A Nanobody Against an HMA Domain-Containing Protein from Microvirga: Sequence Changes at the Interface

The target was an HMA domain-containing protein from Microvirga, or one domain of it. Such domains typically bind metal ions through a pair of cysteines. The binder was a nanobody of 120 residues, numbered here sequentially along the chain. Structures and outcomes alike were computed, not measured: the effect of each sequence change was inferred from how favourably a predictive model judged the interface.

Target sequence: MNRFQADNLFRIPKMMCASCVAALTSALHALDGVAHVEANLMARTVRVVSRHYESALLRTLREAGFPAEPVLQPLG

Starting binder sequence: QVQLQESGGGLVQPGGSLRLSCAASGSTSSEYEMGWYRQTPGNQRELVATIDDEGDTYYADSLKGRFTISRENAENTVYLQMNSLKPEDTAIYYCKYEPFPLGEDSKDYWGQGTQVTVSS

Here is the predicted structure of the unmutated complex.
Amino acid sequence: MNRFQADNLFRIPKMMCASCVAALTSALHALDGVAHVEANLMARTVRVVSRHYESALLRTLREAGFPAEPVLQPLG
Amino acid sequence: QVQLQESGGGLVQPGGSLRLSCAASGSTSSEYEMGWYRQTPGNQRELVATIDDEGDTYYADSLKGRFTISRENAENTVYLQMNSLKPEDTAIYYCKYEPFPLGEDSKDYWGQGTQVTVSS
């Protein structure tokens, strides 16, 4: 079906420590089709490469205790 | 390429209702998600609600059940029914179209926005 993946960037204000990173990374990888999770603790952002819509990732993060906001590109 | 046409915004009194619509046309996919985001001056756009091609919905917690997203099966058109409107809902509302990630180009498409103003 798909051979390519979506790339989403989220700001996660509650991601404050390494154990937070481990917990949310584990929650995301529990979804099938998550290829890459890259956390930046200083920026409190997480990049997710996956075969999921933005909302599925947001739902997963919310349920794991890490409500997230998409980092959206400016309108042109 | 996909084009989005939004409509239904306007001025309404607190407690009132509005129905926004967004129609996607062009090179649309059978697998997609569409949604509504809103923006107030000085802030980033925030998610309001989404619905995918199978009818699964997602709502931001801040809506408290006041808004309902729905879609029209054959037309790639989504609606946002907004009830019990409050001044805090005043914003520009943008439609987004997200094709399922197929092929190399998986970018999102955005409408031009429609103004909703809730004021007595």

In its modelled pose, the starting design sat over the target's Tyr53 and the helix that follows it. From CDR1, the binder's Glu33 packed against the target's Tyr53 and hydrogen-bonded to Ser55, while the backbone of Tyr32 bonded to Tyr53. In CDR2, Tyr58 lay across the target's Ser55, Leu58, Arg59 and Arg62, and Asp52 and Asp53 met Tyr53. In CDR3, Lys96 formed a salt bridge with the target's Glu54, and Phe100 packed on Tyr53. The framework residues Tyr37, Arg45, Tyr94 and Trp110 reached the target's Leu72 and Leu75. Each step below altered the best design so far, called the working design.

The first step combined Asp52Ser, Tyr58Ile and Phe100Gly. The variant's affinity probably sank below that of the working design, which was kept. All three residues had packed on the target, Asp52 and Phe100 on Tyr53 and Tyr58 on the helix. The model could not place the variant reliably, so its new contacts cannot be read. The loss of two aromatic rings at once may have left too little packing surface.

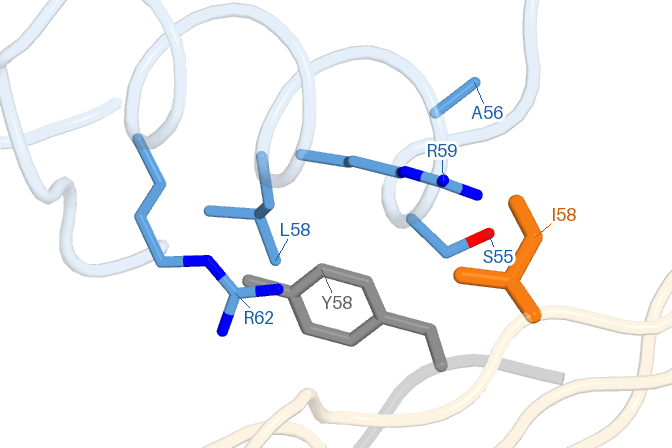
Close-up of Tyr58Ile, with the old side chain in gray, the new one in orange and the target's Ser55, Ala56, Leu58, Arg59 and Arg62 in blue. Here and below, any dashes link polar atoms that lie close in one sampled model; the description keeps to bonds found in a majority of the models.

Entry for the second step — Glu33Val, Asp53Thr and Tyr58Gly, binder against the target: no predicted change from the working design, which therefore stayed in place. The binder adopted a different pose. Val33 now packed on the target's Pro13, Thr53 had no lasting contact, and Gly58 only grazed Met16 and Cys17. Since the old contacts were exchanged for others elsewhere, the similar outcome says little about how these side chains would suit the original site.

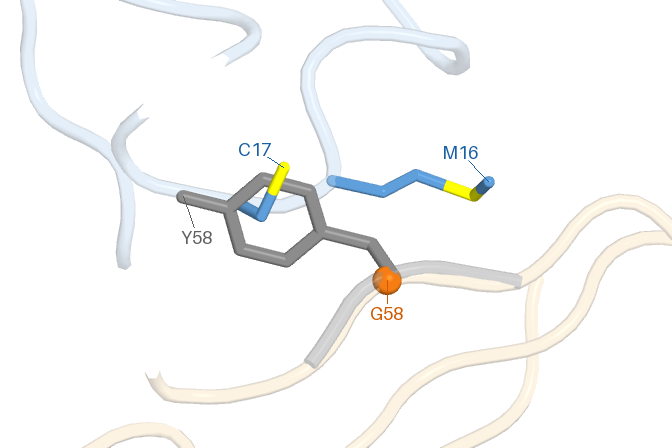
Close-up of Tyr58Gly, with the old binder laid onto the new pose and the target's Met16 and Cys17 drawn.

When Tyr32Ser and Thr57Asp were introduced into the working design in the third step, binding to the target was predicted to improve, and both mutations were carried forward. Position 32 lies in CDR1 and position 57 in CDR2. Each touched the target through its backbone, residue 32 at Tyr53 and residue 57 at Arg59, and both bonds survived. The contacts do not explain the gain, though they show that the interface could spare the ring of Tyr32.

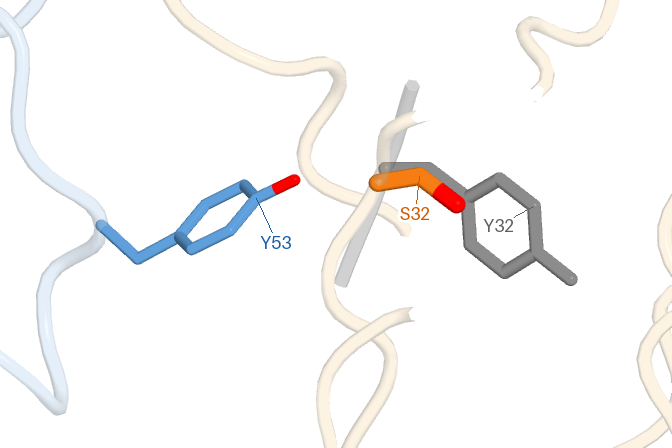
Close-up of Tyr32Ser beside the target's Tyr53.

The fourth step brought Tyr58Phe, Tyr59Ser and Glu98Arg. After these mutations, the binder was expected to show a gain in affinity over the working design, and it became the new one. Phe58 kept the packing of Tyr58 on the target's helix but gave up its hydrogen bond to Arg62. Ser59 kept the backbone bond to Arg62. In CDR3, Glu98 had packed on the target's Tyr53 and bonded to the backbone of Glu54; Arg98 bonded to Asn8 instead. The pose shifted, the binder's Glu33 moved its hydrogen bond from Ser55 to the backbone of Glu54, and the salt bridge from Lys96 was lost. Removing a negative charge from beside the target's acidic Glu54 may have helped, but the three mutations were not separated.

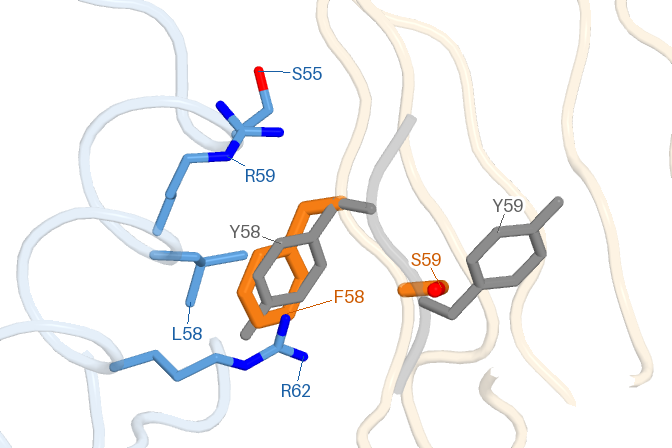
Close-up of Tyr58Phe and Tyr59Ser, with the target's Ser55, Leu58, Arg59 and Arg62.

The fifth step joined Asp57Thr, which restored the starting residue, to Asp105Pro and Asp108Arg in CDR3. The interaction between the target and this variant was predicted to benefit, and all three mutations were kept. Thr57 retained the backbone bond to Arg59, and position 105 had no steady contact before or after. Asp108 had also lacked one, whereas Arg108 hydrogen-bonded to Asn8 and to the backbone of Asp7. Arg98 gained a bond to that same backbone, and the salt bridge between Lys96 and the target's Glu54 returned. Positive side chains plausibly suit this stretch, which includes the acidic Asp7.

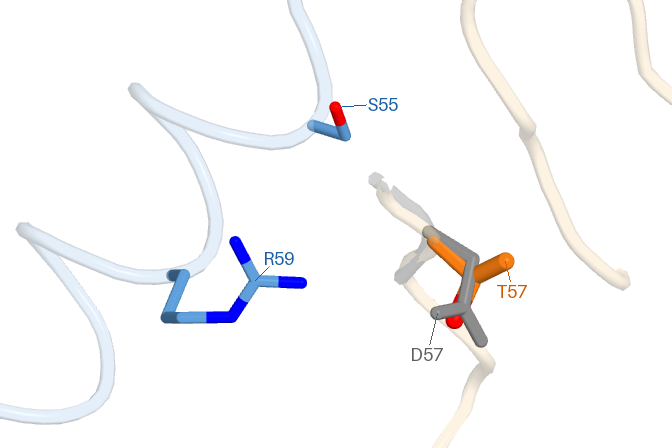
Close-up of Asp57Thr, with the target's Ser55 and Arg59.

Computed for Thr57Ser, Phe58Leu and Leu102Val in the sixth step: much weaker binding to the target. The working design was unchanged. Ser57 kept its backbone bond, Leu58 still packed on the same four helix residues, and Val102, in CDR3, came only marginally near the target's Arg3. Leucine lacks the broad aromatic face of phenylalanine, which may have cost some packing, but the listed contacts do not account for so large a drop.

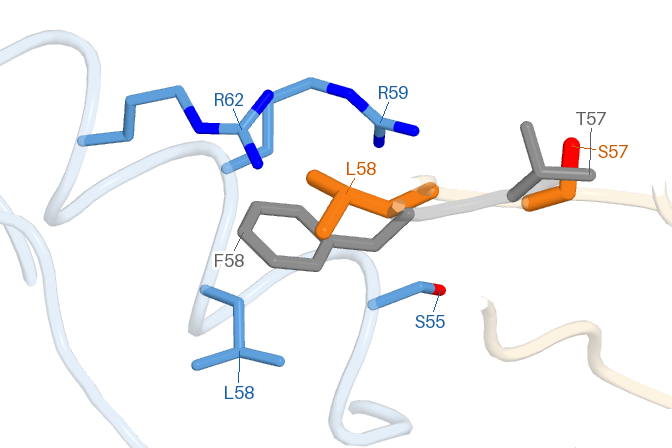
Close-up of Phe58Leu and Thr57Ser, with the target's Ser55, Leu58, Arg59 and Arg62.

In the seventh step the mutations were Glu33Leu, Asp56Glu and Ser59Tyr. The variant's affinity probably fell far below that of the working design, which was retained. Glu33 had packed on the target's Tyr53 and Glu54 and bonded to the backbone of Glu54; Asp56 had formed a salt bridge with Arg59; Ser59 had used its backbone to bond to Arg62. No trustworthy placement was obtained for the variant. One likely factor is that leucine cannot form the hydrogen bond that Glu33 supplied.

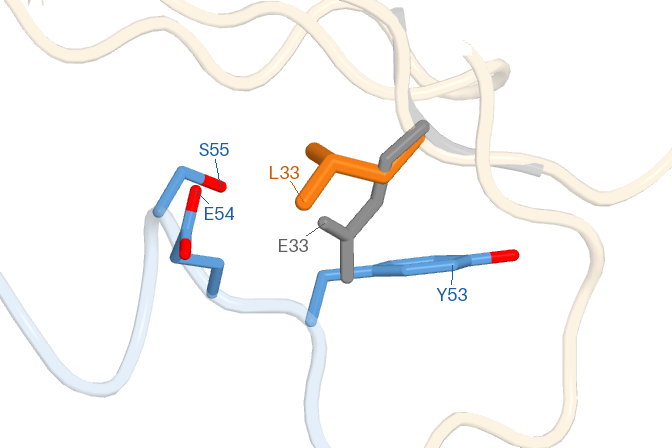
Close-up of Glu33Leu, with the variant laid onto the earlier design's pose and the target's Tyr53, Glu54 and Ser55 drawn.

Entry for the eighth step — Glu31Asp and Ser32Asp, binder against the target: a predicted regression from the working design, which stood. Both positions lie in CDR1. Glu31 had packed on the target's Phe4, while Asp31 made only slight contact with Tyr53. The backbone bond from residue 32 to Tyr53 persisted, but Thr50 no longer packed on Ser55. The shorter side chain of Asp31 probably gave up useful contact with Phe4.

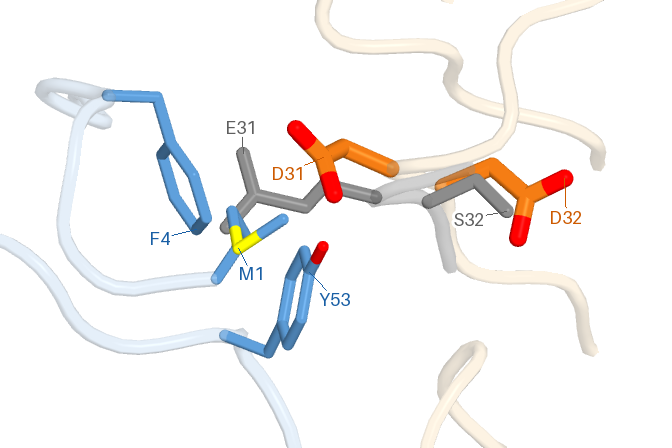
Close-up of Glu31Asp and Ser32Asp, with the target's Met1, Phe4 and Tyr53.

When Ser32Arg, Phe58Trp and Phe100Met were introduced into the working design in the ninth step, binding to the target was predicted to weaken, and none was kept. All three residues held their former contacts: Arg32 with Tyr53 through its backbone, Trp58 with the four helix residues, and Met100 with the target's Phe4, Ala6 and Tyr53. Elsewhere, Glu33 gained hydrogen bonds to Ser55 and Tyr37 gained one to Glu54, but Asp56 lost its salt bridge with Arg59. That lost pairing of opposite charges may have outweighed the gains.

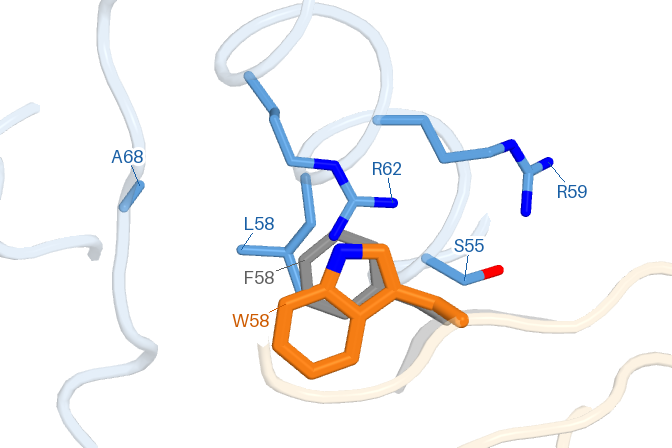
Close-up of Phe58Trp, with the target's Ser55, Leu58, Arg59, Arg62 and Ala68.

The tenth step combined Phe58Leu, Ser59Arg and Arg98Ala. After these mutations, the binder was expected to show a large loss in affinity relative to the working design, which was left as it was. Phe58 had packed on the helix, Ser59 had bonded to Arg62 through its backbone, and Arg98 had bonded to the target's Asn8 and the backbone of Asp7. The variant's pose was too uncertain to interpret. Arg59 would have brought a positive charge towards the target's own Arg62, a probable source of repulsion.

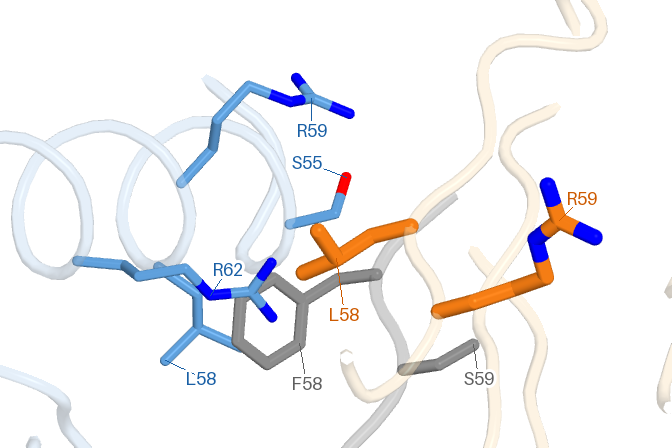
Close-up of Phe58Leu and Ser59Arg, with the target's Ser55, Leu58, Arg59 and Arg62.

In the eleventh step, Ser32Tyr and Phe58Tyr returned two positions to their starting residues. The interaction between the target and this variant was predicted to suffer, so the working design kept Ser32 and Phe58. Tyr32 held the backbone bond to Tyr53, and Tyr58 packed on the same helix residues as Phe58. Tyr37 gained a hydrogen bond to the target's Glu54, but Thr50 lost its packing on Ser55 and the binder's Lys64 came close to Arg62. This approach of two positive charges may have contributed to the loss.

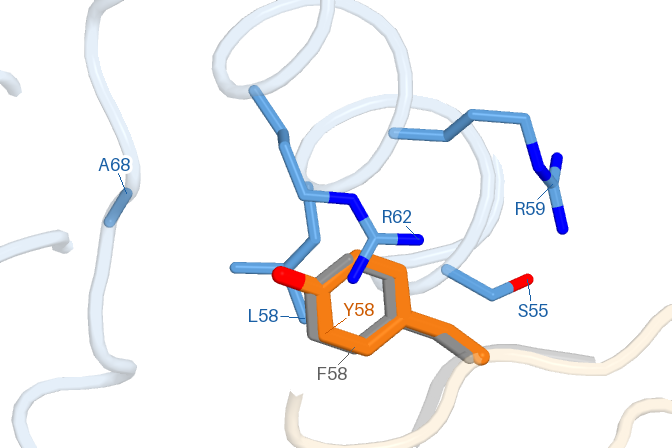
Close-up of Phe58Tyr, with the target's Ser55, Leu58, Arg59, Arg62 and Ala68.

Computed for Asp52Glu, Phe58Asp and Arg108Tyr in the twelfth step: far weaker binding to the target. None was adopted. Asp52 had packed on the target's Tyr53, Phe58 on the helix, and Arg108 had bonded to Asn8 and the backbone of Asp7. What replaced these contacts is unknown, because the predicted placement was unreliable. A small charged aspartate was probably a poor substitute for the packing of Phe58.

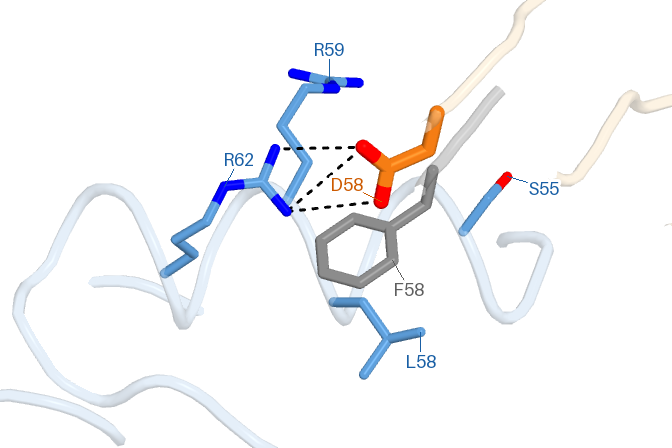
Close-up of Phe58Asp, with the target's Ser55, Leu58, Arg59 and Arg62.

The thirteenth step paired Glu33Arg with Asp52Phe. The variant's affinity probably sank far below that of the working design, which was kept. Glu33 had bonded to the backbone of the target's Glu54 despite lying near that residue's like charge, and Asp52 had packed on Tyr53. On charge alone, arginine might have seemed suited to Glu54. With no dependable pose for the variant, the contacts do not explain the result.

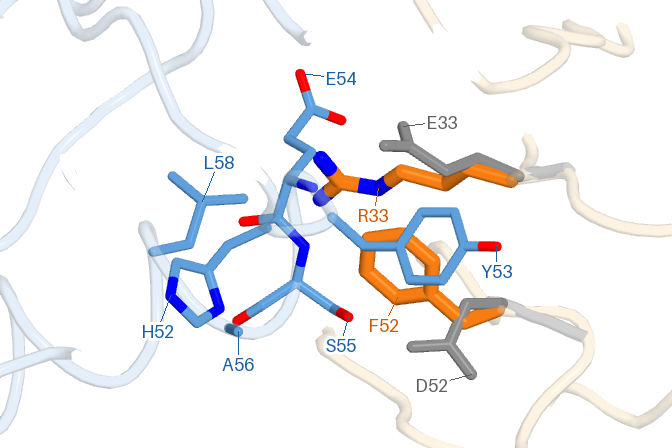
Close-up of Glu33Arg and Asp52Phe, with the variant laid onto the earlier design's pose and the target's His52, Tyr53, Glu54, Ser55, Ala56 and Leu58 drawn.

Entry for the fourteenth step — Glu31Phe, Ser32Asn and Ser59Ala, binder against the target: a predicted improvement on the working design, and all three mutations were carried forward. Phe31 packed on the target's Phe4, as Glu31 had. Asn32 and Ala59 preserved the backbone bonds to Tyr53 and Arg62. Nearby, Thr50 gained packing and a hydrogen bond at Glu54, and Asp56 gained a bond to Ser55. An aromatic side chain is a natural partner for Phe4, which may account for part of the gain.

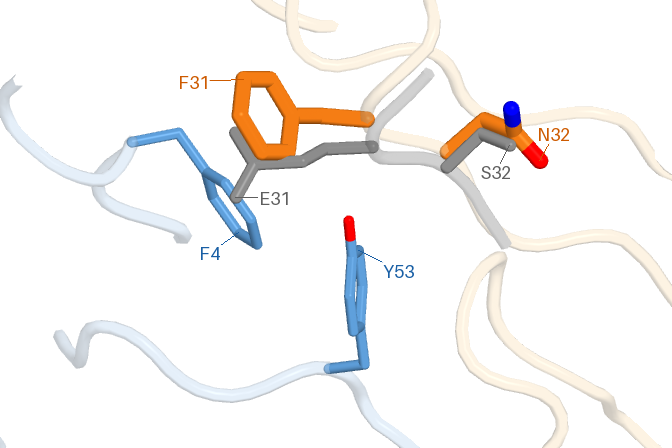
Close-up of Glu31Phe and Ser32Asn, with the target's Phe4 and Tyr53.

When Asp52Phe, Asp53His and Thr57Val were introduced into the working design in the fifteenth step, binding to the target was predicted to weaken greatly, and the design was not altered. Asp52 and Asp53 had both packed on the target's Tyr53, Asp53 with a hydrogen bond as well, and Thr57 had bonded to Arg59 through its backbone. The variant could not be positioned with confidence. The larger rings at 52 and 53 may have been hard to accommodate beside Tyr53.

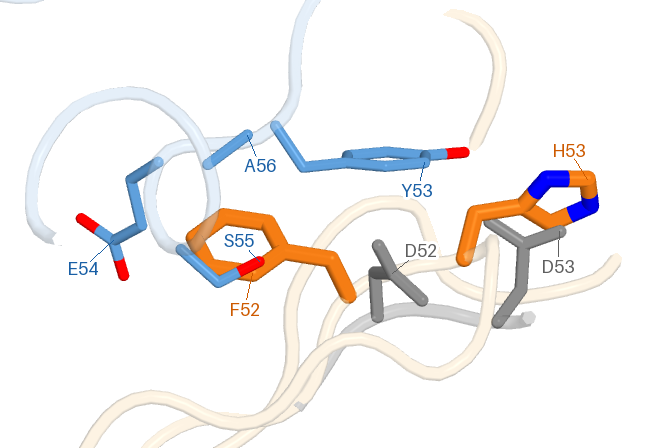
Close-up of Asp52Phe and Asp53His, with the variant laid onto the earlier design's pose and the target's Tyr53, Glu54, Ser55 and Ala56 drawn.

The sixteenth step brought Glu33Ile, Phe58Arg and Ala59Gly. After these mutations, the binder was expected to show a severe loss in affinity relative to the working design, which remained in use. The step put at risk Glu33's bond to the backbone of Glu54, Phe58's packing on the helix and residue 59's backbone bond to Arg62. Their fate is unclear, as the pose was not reliable. Arg58 would have placed a positive charge near the target's Arg59 and Arg62, where repulsion is likely.

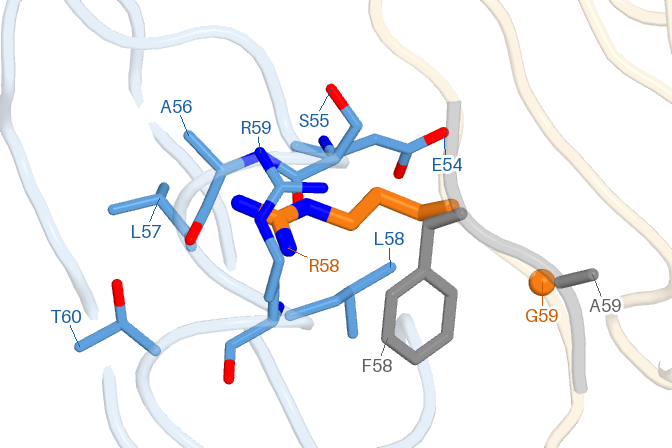
Close-up of Phe58Arg and Ala59Gly, with the variant laid onto the earlier design's pose and the target's Glu54, Ser55, Ala56, Leu57, Leu58, Arg59 and Thr60 drawn.

The seventeenth step changed two neighbours in CDR2, with Asp52Tyr and Asp53Val. The interaction between the target and this variant was predicted to suffer badly, and both aspartates were kept. They had packed together on the target's Tyr53, with Asp53 also hydrogen-bonded to it. The model offered no secure view of the new arrangement. Valine has no polar group with which to replace the bond from Asp53, a plausible part of the loss.

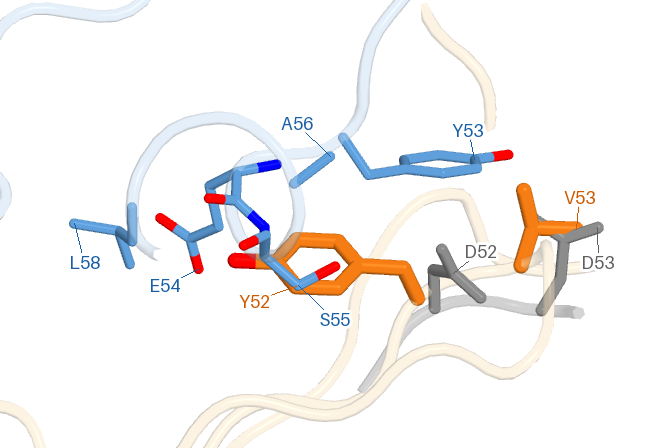
Close-up of Asp52Tyr and Asp53Val, with the variant laid onto the earlier design's pose and the target's Tyr53, Glu54, Ser55, Ala56 and Leu58 drawn.

Computed for Asn32Met, Thr50Arg and Thr57Glu in the eighteenth step: far weaker binding to the target. The working design was not changed. Thr50 had packed on the target's Glu54 and Ser55 and bonded to Glu54, while residues 32 and 57 had contributed backbone bonds to Tyr53 and Arg59. The variant's position was again uncertain. Arginine, though opposite in charge to Glu54, is much larger than threonine and may not have fitted so close to the target.

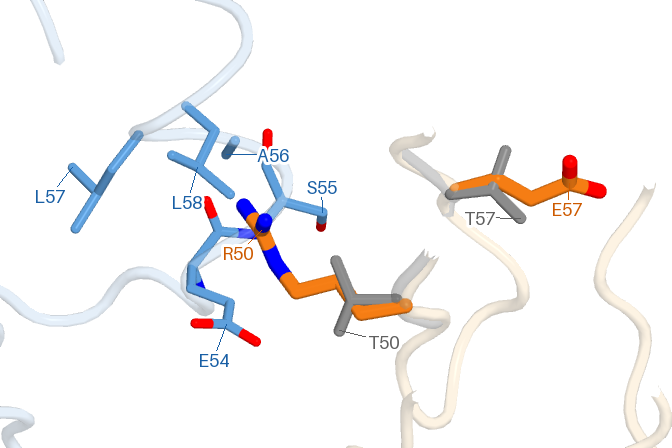
Close-up of Thr50Arg and Thr57Glu, with the variant laid onto the earlier design's pose and the target's Glu54, Ser55, Ala56, Leu57 and Leu58 drawn.

In the nineteenth step the mutations were Asn32Met, Glu33Val and Asp52Ile. The variant's affinity probably fell far below that of the working design, which was retained. Asn32 had bonded to Tyr53 through its backbone, Glu33 to the backbone of Glu54, and Asp52 had packed on Tyr53. No well-defined pose emerged. Three polar side chains had given way to hydrophobic ones, which cannot supply a hydrogen bond such as that of Glu33.

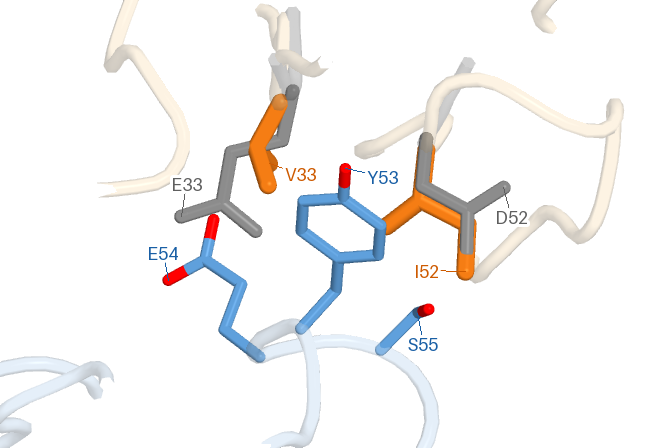
Close-up of Glu33Val and Asp52Ile, with the variant laid onto the earlier design's pose and the target's Tyr53, Glu54 and Ser55 drawn.

The overall best was therefore the design from the fourteenth step, predicted to bind far better than the starting one. It differed from the start by Glu31Phe, Tyr32Asn, Tyr58Phe, Tyr59Ala, Glu98Arg, Asp105Pro and Asp108Arg.

Final binder sequence: QVQLQESGGGLVQPGGSLRLSCAASGSTSSFNEMGWYRQTPGNQRELVATIDDEGDTFAADSLKGRFTISRENAENTVYLQMNSLKPEDTAIYYCKYRPFPLGEPSKRYWGQGTQVTVSS

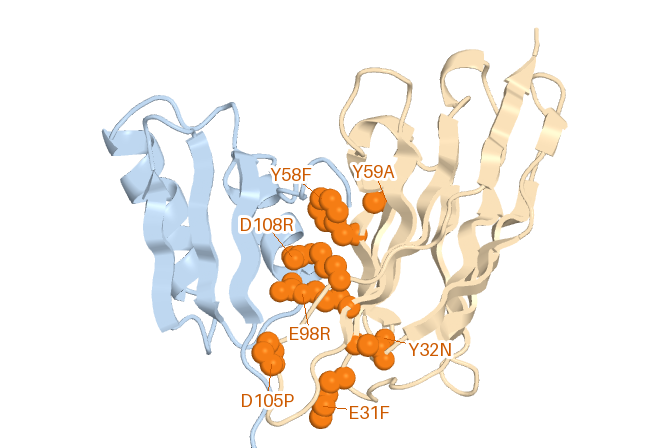
The whole final complex, with the target in pale blue, the binder in pale orange and the side chains that differ from the start as orange spheres.

Taken together, the predictions favor a binder that surrounds the target's Tyr53, covers the helix after it and reaches the strand at Asp7 and Asn8. Position 58 carries the helix contact and appears to need an aromatic side chain, with phenylalanine the best supported. Leucine, aspartate and arginine all accompanied large losses, and tryptophan and tyrosine smaller ones, though always alongside other mutations. Position 31 favors phenylalanine against the target's Phe4, and Phe100 is best left in place.

Around Tyr53 and Glu54, the predictions favor keeping Glu33, Asp52 and Asp53. No replacement there improved the design, and hydrophobic ones mostly accompanied large losses; the one neutral result came with a different pose. Thr50 and Asp56 also merit keeping, on the thinner evidence of a single combined step each. In CDR3, arginine at 98 and 108 suits the strand, and Lys96 pairs with Glu54.

Positions 32, 57 and 59 work through their backbones, so their side chains mainly need to avoid interfering. Serine and asparagine were accepted at 32, threonine and aspartate at 57, and serine and alanine at 59, whereas methionine at 32 and tyrosine or arginine at 59 appeared only in variants that fared far worse. What to avoid, then, is added positive charge beside the target's Arg59 and Arg62, hydrophobic replacements for the acidic residues facing Tyr53 and Glu54, and the loss of the aromatic ring at 58. Because the mutations were always made in combination, these remain tendencies in the predictions, not isolated effects.